# A minibinder at the strands and loops of ureidoglycolate hydrolase

A glutamate stood out on a loop of the target, ureidoglycolate hydrolase from Pseudomonadota. It lay directly beside an arginine, so a binder approaching it met opposite charges side by side, just ahead of a short, nonpolar strand. The starting design was a helical minibinder of 77 residues.

Target sequence: MIEIEPRPLSQAEFAPFGRVIEAPALPRRDYFDAELASRRSHANASLSLVTNDPVRESVLAFSSLECHPHSSQSFIPMSAGRWLVVVAPDALGRPDMQQALAFIAGPSQGITFRPGVWHLGLHVLDRRSTHAIFMWRDGTEGDETFVDVEPTTIDLSKILKEA

Starting binder sequence: SRLFTGEQFRAMTPAEKEVAVQIMVILGKVPAAGGPTDEQRRQVRALAAELARLRAESGADPEETEQLIRNILERIR

The two are predicted to dock like this:
Amino acid sequence: MIEIEPRPLSQAEFAPFGRVIEAPALPRRDYFDAELASRRSHANASLSLVTNDPVRESVLAFSSLECHPHSSQSFIPMSAGRWLVVVAPDALGRPDMQQALAFIAGPSQGITFRPGVWHLGLHVLDRRSTHAIFMWRDGTEGDETFVDVEPTTIDLSKILKEA
Amino acid sequence: SRLFTGEQFRAMTPAEKEVAVQIMVILGKVPAAGGPTDEQRRQVRALAAELARLRAESGADPEETEQLIRNILERIR
């Protein structure tokens, strides 16, 4: 069983997996295009919204990760509290869970995963939250891959105020 | 509502943590609509019984164990 301590989301630590999307502090336009990618010419741009209820437990446990082998995937909070981003590097076609990282993203931080990055599905922390998701899809099983991993826990109790 | 606190989980023995994690993984797969399947209920009940046995063997507080098991079983009603 693997136990991961969560940490604040930062571009420096997230860089191996993709790009953190943050608004500039002063008026200007910043582009976050560099990590956007589609590897299948027939896949269509797909923009969706997802609403999730917050994690119910002080300790989150999971035993699978997913990736999108042929597309980048962007998550942008629209009406959200803090949320969880869990990633693992690839080792021989599987997640390297010994090097897995858990990040706490703020309400105004988005991300883009590069194609093929191993990650946990979206979990939100403070309240019912809505995110926009952008990726390329063709509607086939090639859109995503799931793999089983060693059971892993993230202790959220220090981040979530406990009685 | 919560199964156990972070403090309770950290205090568990390694064997208790392995069982607790299996319970949490199963409960995390229960859909919001429709609730747990009969198989998921059977699995969680068996794991809850194992957790109770392990905690008795480790000398954990029996009243705390009873409350933990009650919380788990409530989630699969």
């Amino acid at each position: 069983m693997i136990e991961i301590e969560p940490r604040p989301l930062s571009q420096a630590e997230f860089a191996p997996f993709g790009r953190v999307i943050e608004a500039p502090a002063l008026p200007r336009r910043d582009y976050f295009d560099a990590e956007l990618a589609s590897r299948r010419s027939h896949a269509n741009a797909s923009l969706s919204l997802v609403t999730n209820d917050p994690v119910r437990e002080s300790v989150l446990a999971f035993s699978s990760l997913e990736c999108h082998p042929h597309s980048s995937q962007s998550f942008i909070p629209m009406s959200a509290g803090r949320w969880l981003v869990v990633v693992a590097p690839d080792a021989l076609g599987r997640p390297d869970m010994q090097q897995a990282l858990a990040f706490i993203a703020g309400p105004s931080q988005g991300i883009t995963f590069r194609p093929g990055v191993w990650h946990l599905g979206l979990h939100v922390l403070d309240r019912r939250s809505t995110h926009a998701i952008f990726m390329w899809r063709d509607g086939t099983e090639g859109d995503e891959t799931f793999v089983d991993v060693e059971p892993t826990t993230i202790d959220l109790s220090k981040i979530l105020k406990e009685a | 509502s919560r199964l156990f606190t972070g403090e309770q989980f950290r205090a568990m023995t390694p064997a208790e943590k392995e069982v607790a994690v299996q319970i949490m993984v199963i409960l995390g797969k229960v859909p919001a609509a429709g609730g747990p399947t009969d198989e998921q209920r059977r699995q969680v009940r068996a794991l809850a019984a194992e957790l109770a046995r392990l905690r008795a063997e480790s000398g954990a507080d029996p009243e705390e164990t009873e409350q933990l098991i009650r919380n788990i079983l409530e989630r699969i009603r």

All structures and outcomes here were computed rather than measured, with changes in binding inferred from how a model rated each predicted interface.

That glutamate, target Glu57, formed a salt bridge with binder Arg75 and a backbone hydrogen bond with binder Leu3. Each trial made substitutions in the binder, working from the best design so far.

## Trial 1: Ser1 and Lys17

The binder received aspartate in place of Ser1 and phenylalanine in place of Lys17. Ser1 had grazed target Arg56 and Glu57, while Lys17 had rested against target Met1 and formed a salt bridge with Glu3. The variant was a much poorer predicted binder, with no reliable placement on the target. Phenylalanine cannot pair with a carboxylate, and aspartate may have repelled target Glu57.

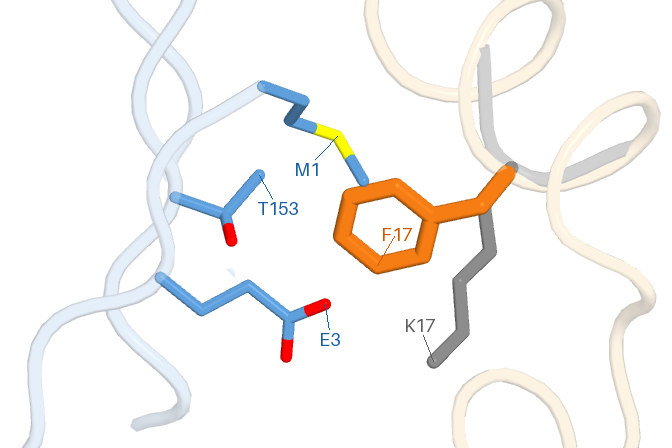
Phenylalanine (orange) in place of Lys17 (gray), overlaid on the earlier pose, with target Met1, Glu3 and Thr153 in blue. Throughout, dashed lines are the polar contacts of just the one model drawn; the discussion ignores those that don't recur across predictions.

## Trial 2: Phe9 and Met24

Arginine went in place of both Phe9 and Met24, which had covered target Val59 and Ala61, respectively. This gave a far poorer predicted binder whose position was uncertain. Burying charges against a nonpolar strand is costly, which probably contributed.

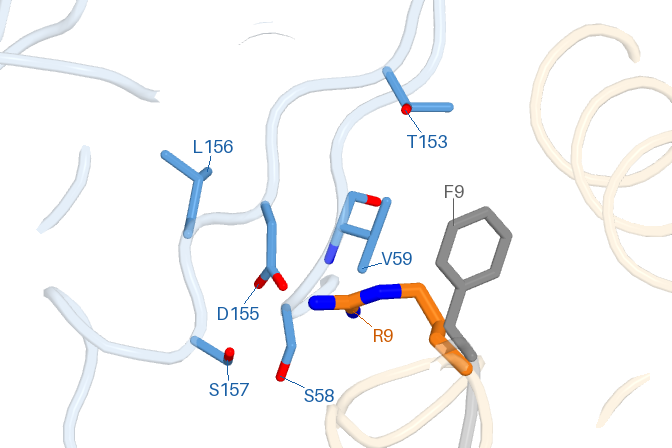
Arginine in place of Phe9, overlaid on the earlier pose, with target Val59, Thr153 and Asp155.

## Trial 3: Glu7 and Arg75

Histidine in place of Glu7, which had no lasting target contact, accompanied phenylalanine in place of Arg75, which had paired with target Glu57 close to Arg56. A much poorer predicted binder resulted, and it could not be placed confidently. Any relief from repulsion by Arg56 apparently failed to offset the lost salt bridge or the added histidine.

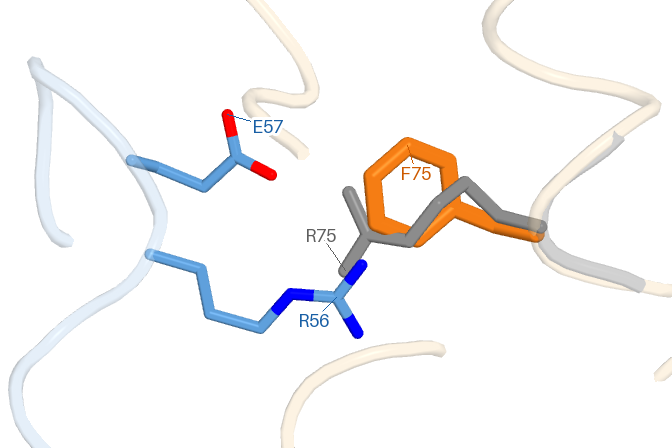
Phenylalanine in place of Arg75, overlaid on the earlier pose, with target Arg56 and Glu57.

## Trial 4: Gly6 and Val21

This trial put leucine in place of Gly6 and tryptophan in place of Val21. Gly6 had skimmed target Ser58, Val59 and Ser157, and Val21 had sat against target Met1 and Thr153. The design was a far poorer predicted binder and lacked a dependable pose. Both substitutions added bulk where the partners were already close, so crowding was plausible.

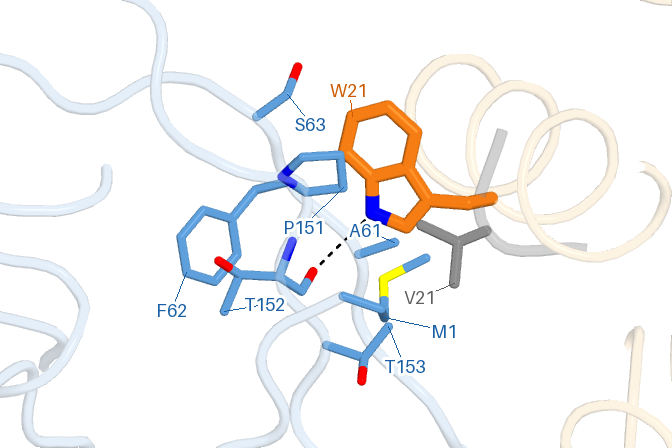
Tryptophan in place of Val21, with target Met1, Ala61 and Thr153.

## Trial 5: Phe4 and Arg10

Isoleucine in place of Phe4 came with leucine in place of Arg10. Phe4 had brushed target Glu57 and Ser58, whereas Arg10 had made a salt bridge to target Asp155 and a hydrogen bond to Ser157. The result was a poorer predicted binder. The pose shifted, Leu10 scarcely reached Asp155, and binder Leu3 no longer packed against target Glu57. Losing arginine's polar anchor probably let the binder slide.

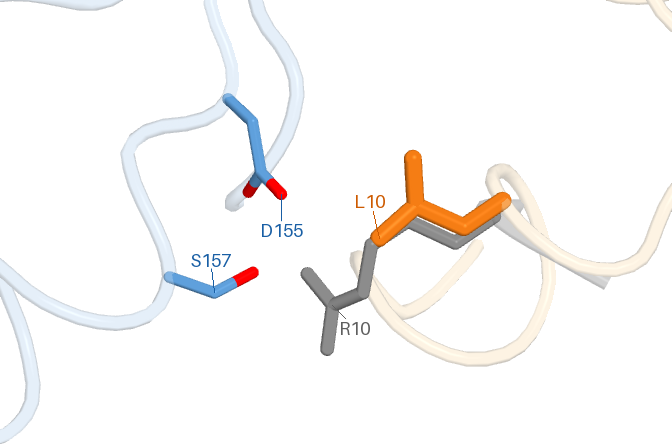
Leucine in place of Arg10, with target Asp155 and Ser157.

## Trial 6: Arg2 and Val25

The substitutions were tyrosine in place of Arg2, which had hydrogen-bonded to target Ser58, and histidine in place of Val25, which had nestled against target Ala61, Phe62 and Ser63. Together they made a much poorer predicted binder. No trustworthy pose emerged, though a polar ring may have been ill suited to the patch that valine had covered.

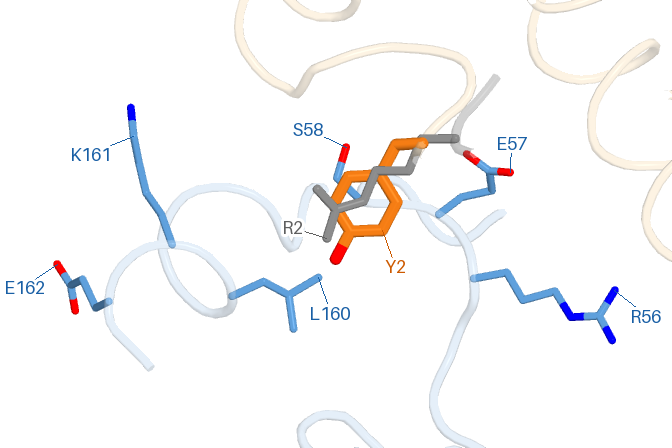
Tyrosine in place of Arg2, with target Arg56, Glu57 and Ser58.

## Trial 7: Gly6 and Arg10

Glutamate stood in place of Gly6, and glutamine in place of Arg10. The glycine had lightly touched target Ser58, Val59 and Ser157, and the arginine had bonded to target Asp155 and Ser157. This was a far poorer predicted binder, with no settled position. Adding negative charge while removing positive charge may have discouraged the approach to Asp155.

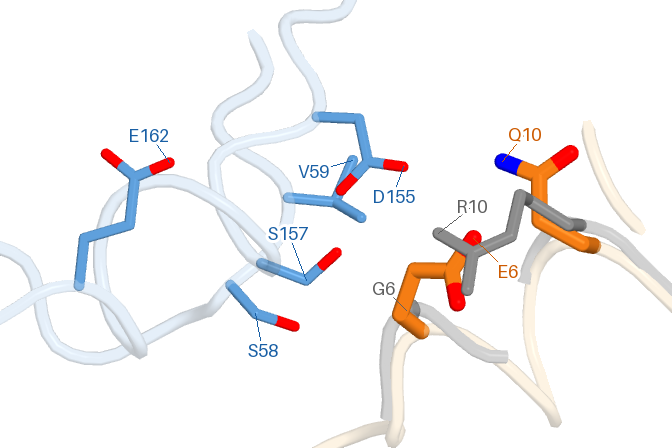
Glutamate in place of Gly6 and glutamine in place of Arg10, with target Ser58, Val59, Asp155 and Ser157.

## Trial 8: Val25 and Arg75

Glycine in place of Val25 was combined with tyrosine in place of Arg75. Val25 had covered target Ala61, Phe62 and Ser63, and Arg75 had paired with target Glu57. The variant proved a much poorer predicted binder, and its contacts could not be read with confidence. It had given up both nonpolar packing and a charge pair, and either loss could have mattered.

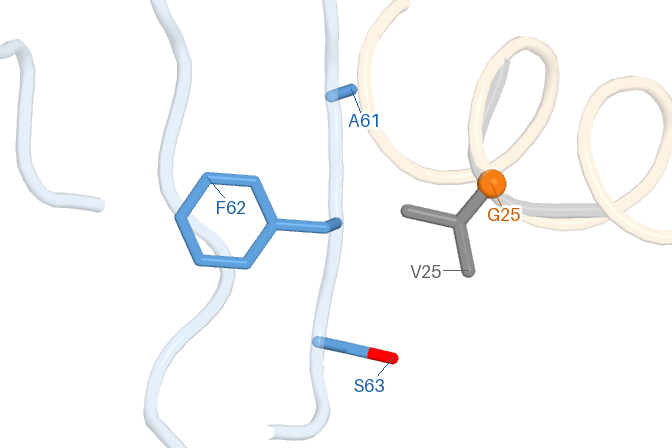
Glycine in place of Val25, overlaid on the earlier pose, with target Ala61, Phe62 and Ser63.

## Trial 9: Gly6 and Arg75

The binder took tryptophan in place of Gly6, which had grazed target Ser58, Val59 and Ser157, and glutamate in place of Arg75, the partner of target Glu57. It became a poorer predicted binder and adopted a different pose. Trp6 lay against target Pro16, Phe17, Pro89, Gln99 and Leu101, while Glu75 found no steady partner. As in earlier trials, the original site seemed to leave little room at position 6.

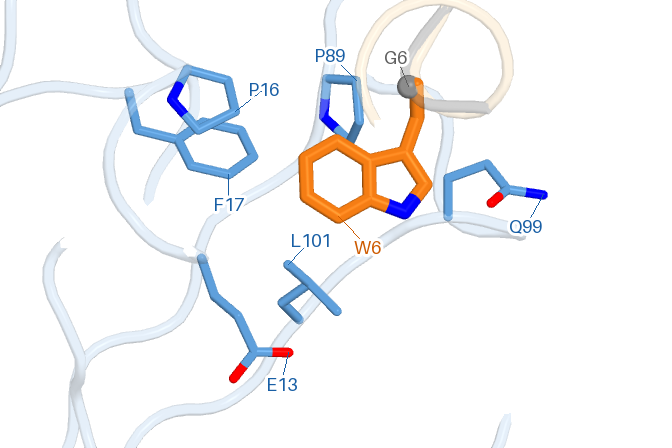
Tryptophan in place of Gly6, with the old binder overlaid on the new pose beside target Pro16, Phe17, Pro89, Gln99 and Leu101.

## Trial 10: Arg2 and Arg75

Leucine in place of Arg2 joined glutamate in place of Arg75. These arginines had bonded to target Ser58 and Glu57, respectively. The pair yielded a poorer predicted binder. Yet Leu2 packed against target Glu57, Glu75 formed a salt bridge with target Arg56, and binder Gly6 gained a backbone hydrogen bond to target Ser58. The contacts did not explain the decline.

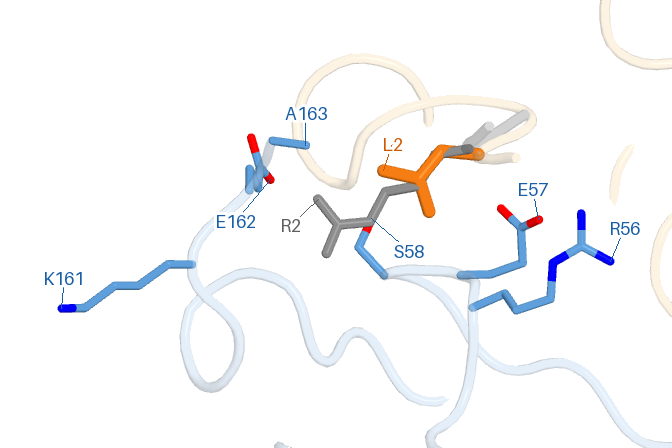
Leucine in place of Arg2, with target Arg56, Glu57 and Ser58.

## Trial 11: Phe4 and Lys17

Serine went in place of Phe4, at the fringe of target Glu57 and Ser58, and phenylalanine in place of Lys17, which had engaged target Met1 and Glu3. The outcome was a far poorer predicted binder without a credible pose. The parallel with trial 1 pointed to the lost Glu3 salt bridge, although Phe17 was never tried alone.

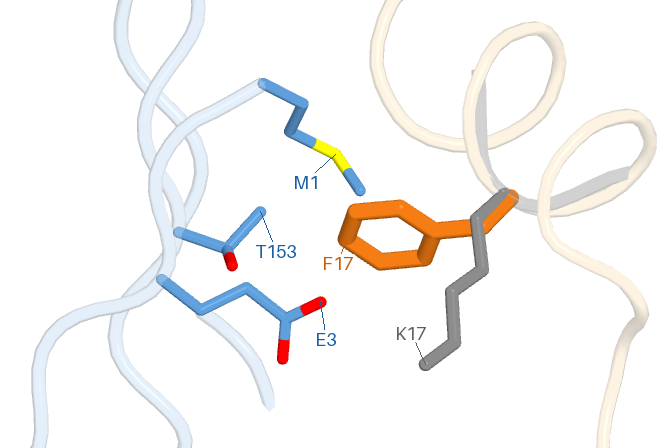
Phenylalanine in place of Lys17, overlaid on the earlier pose, with target Met1, Glu3 and Thr153.

## Trial 12: Arg2 and Val21

The starting sequence, still the best design so far, received proline in place of Arg2 and alanine in place of Val21. Arg2 had hydrogen-bonded to target Ser58, and Val21 had touched target Met1 and Thr153. This was a better predicted binder, and both substitutions were carried forward.

Pro2 took over packing against target Glu57 from binder Leu3, and Ala21 touched only target Met1. Binder Lys17 and Glu18 gained packing against target Glu3 and Met1, respectively. Proline may have stiffened the binder's opening loop, or the smaller alanine may have let its second helix settle closer.

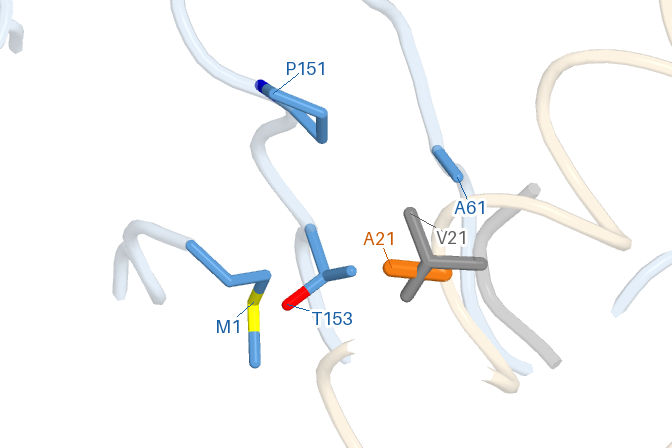
Alanine in place of Val21, with target Met1, Ala61, Pro151 and Thr153.

## Trial 13: Arg10 and Glu18

Lysine in place of Arg10 accompanied aspartate in place of Glu18. Arg10 had bonded to target Asp155 and Ser157 near Lys158, while Glu18 had packed against target Met1 and hydrogen-bonded to its backbone. The variant was a poorer predicted binder. Lys10 held no steady contact, and Asp18 kept only the hydrogen bond, though binder Phe9 now touched Met1. With both charges preserved, reach and geometry probably made the difference.

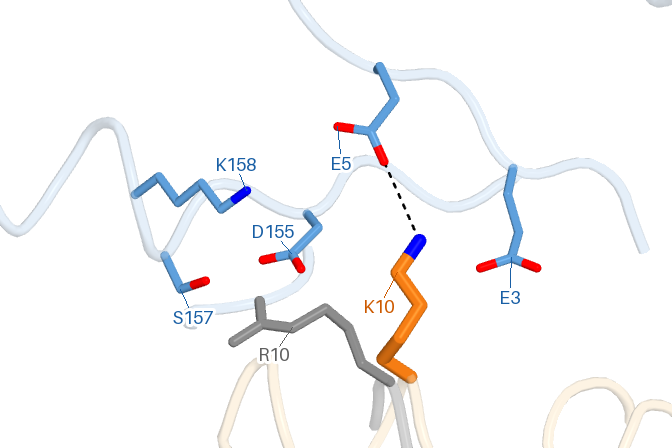
Lysine in place of Arg10, with target Asp155, Ser157 and Lys158.

## Trial 14: Pro2 and Met24

This trial put arginine in place of Pro2, which had leaned on target Glu57, and valine in place of Met24, which had spanned target Val59 and Ala61. A poorer predicted binder followed. Arg2 lay against target Ser58, and Val24 reached only Ala61. Among other shifts, binder Ala21 and Val25 lost touch with target Met1 and Ser63, respectively. Valine may have been too short, or the loop too flexible without proline.

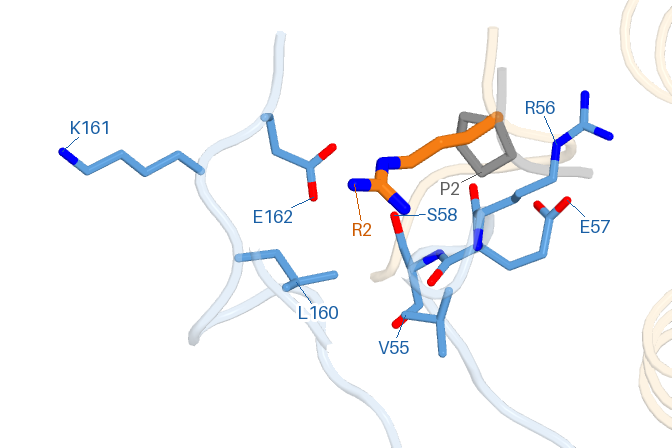
Arginine in place of Pro2, with target Arg56, Glu57 and Ser58.

## Trial 15: Phe9 and Lys29

The substitutions were tyrosine in place of Phe9, which had covered target Val59 and Thr153, and histidine in place of Lys29, which had just reached target Ser63. They produced a poorer predicted binder. Tyr9 kept the packing and added a hydrogen bond to Thr153, while His29 had no lasting contact. The contacts offered no clear explanation, though burying a hydroxyl can cost more than its hydrogen bond returns.

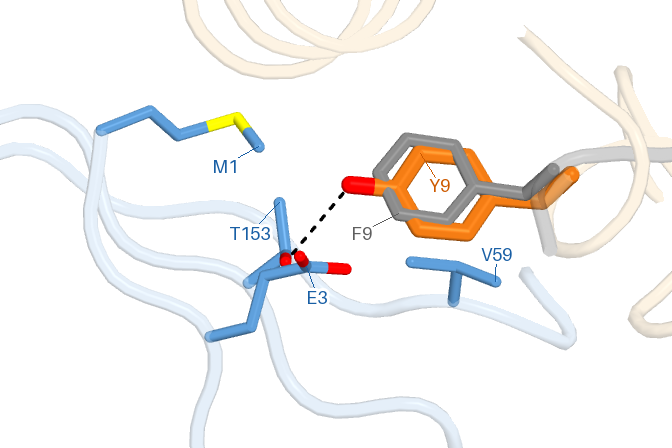
Tyrosine in place of Phe9, with target Val59 and Thr153.

## Trial 16: Glu18 and Met24

Histidine in place of Glu18 came with phenylalanine in place of Met24. Glu18 had held target Met1, and Met24 had rested on target Val59 and Ala61. The design was a much poorer predicted binder. His18 lost the hydrogen bond and only grazed Met1, while Phe24 kept methionine's contacts and extended to target Glu57. The weakened hold on Met1 or the rigid ring's bulk could have been responsible.

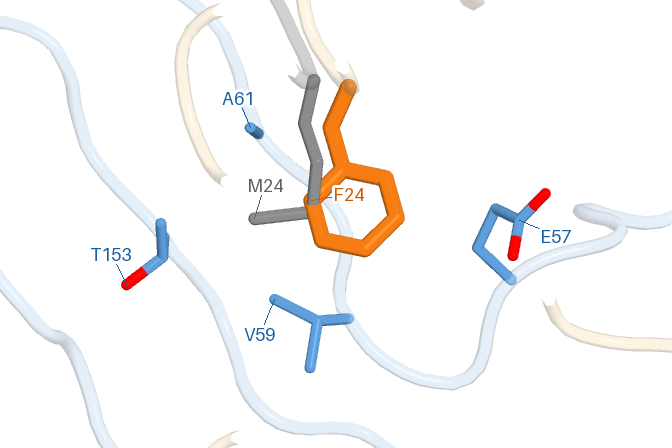
Phenylalanine in place of Met24, with target Glu57, Val59 and Ala61.

## Trial 17: Leu3 and Arg75

Glutamine stood in place of Leu3, and alanine in place of Arg75. Both old residues had engaged target Glu57, the leucine by a backbone hydrogen bond and the arginine by a salt bridge. The result was a far poorer predicted binder. Neither new residue kept a steady contact, and binder Pro2 also left Glu57, suggesting that the contacts around this glutamate supported one another.

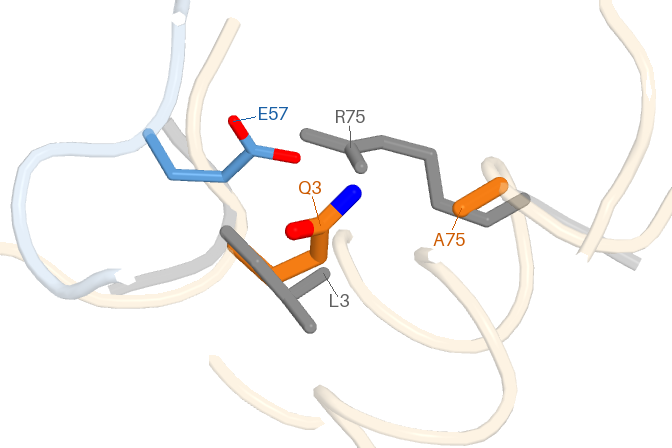
Glutamine in place of Leu3 and alanine in place of Arg75, with target Glu57.

## Trial 18: Phe4 and Val25

The binder received leucine in place of Phe4, which had brushed target Ser58, and isoleucine in place of Val25, which had covered target Ala61, Phe62 and Ser63. A better predicted binder emerged, and both substitutions were kept. Leu4 only skimmed target Glu57 to Val59, and binder Ala21 lost its packing against target Met1. Ile25 retained valine's contacts and reached target Pro151, so its extra carbon may have filled spare room, although Leu4 could also have contributed.

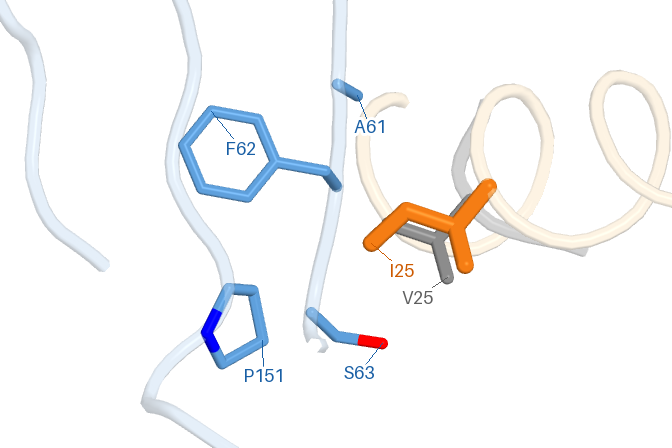
Isoleucine in place of Val25, with target Ala61, Phe62, Ser63 and Pro151.

## Trial 19: Met24 and Pro31

Isoleucine in place of Met24 was combined with aspartate in place of Pro31. Met24 had lain across target Val59 and Ala61, whereas Pro31 had no stable contact. This variant was a better predicted binder and was retained. Ile24 covered the same residues, and Asp31 formed a salt bridge with target Arg56 despite lying near Glu57. Binder Pro2 and Arg75 gained packing against target Ser58 and Arg56, respectively. The new charge pair or isoleucine's lower flexibility may have helped.

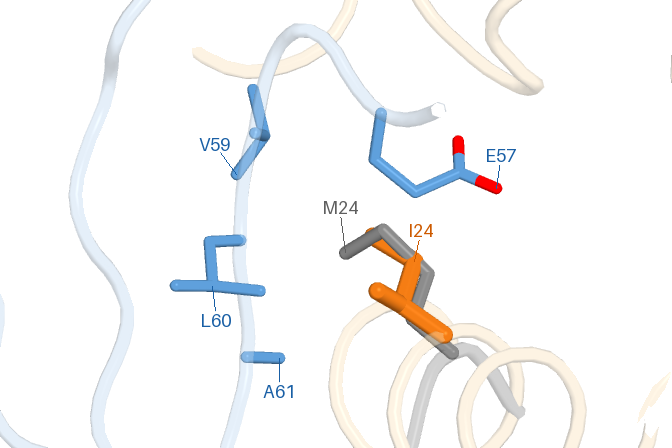
Isoleucine in place of Met24, with target Val59, Leu60 and Ala61.

## What the target wants from a binder

The design from trial 19 was the best overall and a far better predicted binder than the start. It carried Pro2, Leu4, Ala21, Ile24, Ile25 and Asp31.

Final binder sequence: SPLLTGEQFRAMTPAEKEVAAQIIIILGKVDAAGGPTDEQRRQVRALAAELARLRAESGADPEETEQLIRNILERIR

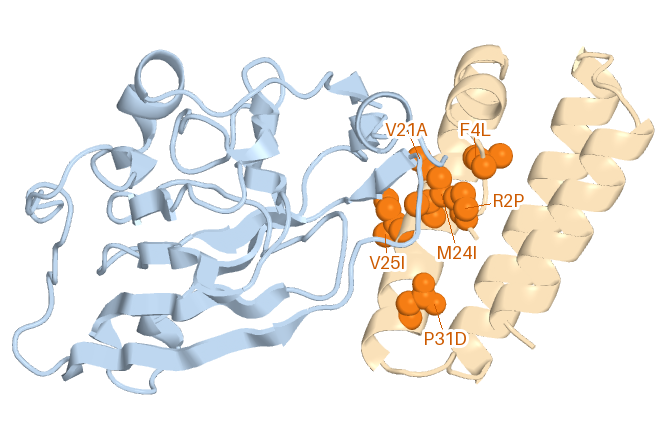
The final complex, with the target pale blue, the binder pale orange and the side chains that differ from the start as orange spheres.

Because substitutions came in pairs, preferences at single positions remained inferences. At the centre of the site, the predictions favored medium-sized aliphatic side chains: isoleucine at binder position 24 over target Val59 and Ala61, and at 25 over target Ala61 to Ser63. Beside them, binder Phe9 supplied a nonpolar ring for target Val59 and Thr153.

Around this core, they favored polar partners with sufficient reach: binder Arg10 for target Asp155, Lys17 for target Glu3, and Glu18 for the backbone of target Met1. At the charged loop, they favored binder Asp31 facing target Arg56, with target Glu57 held by Pro2 packing, the Leu3 backbone hydrogen bond and the Arg75 salt bridge.

The predictions disfavored designs that enlarged binder position 6 or 21, put charges or polar rings into the nonpolar core, or replaced the charged anchors, even with shorter residues of the same charge.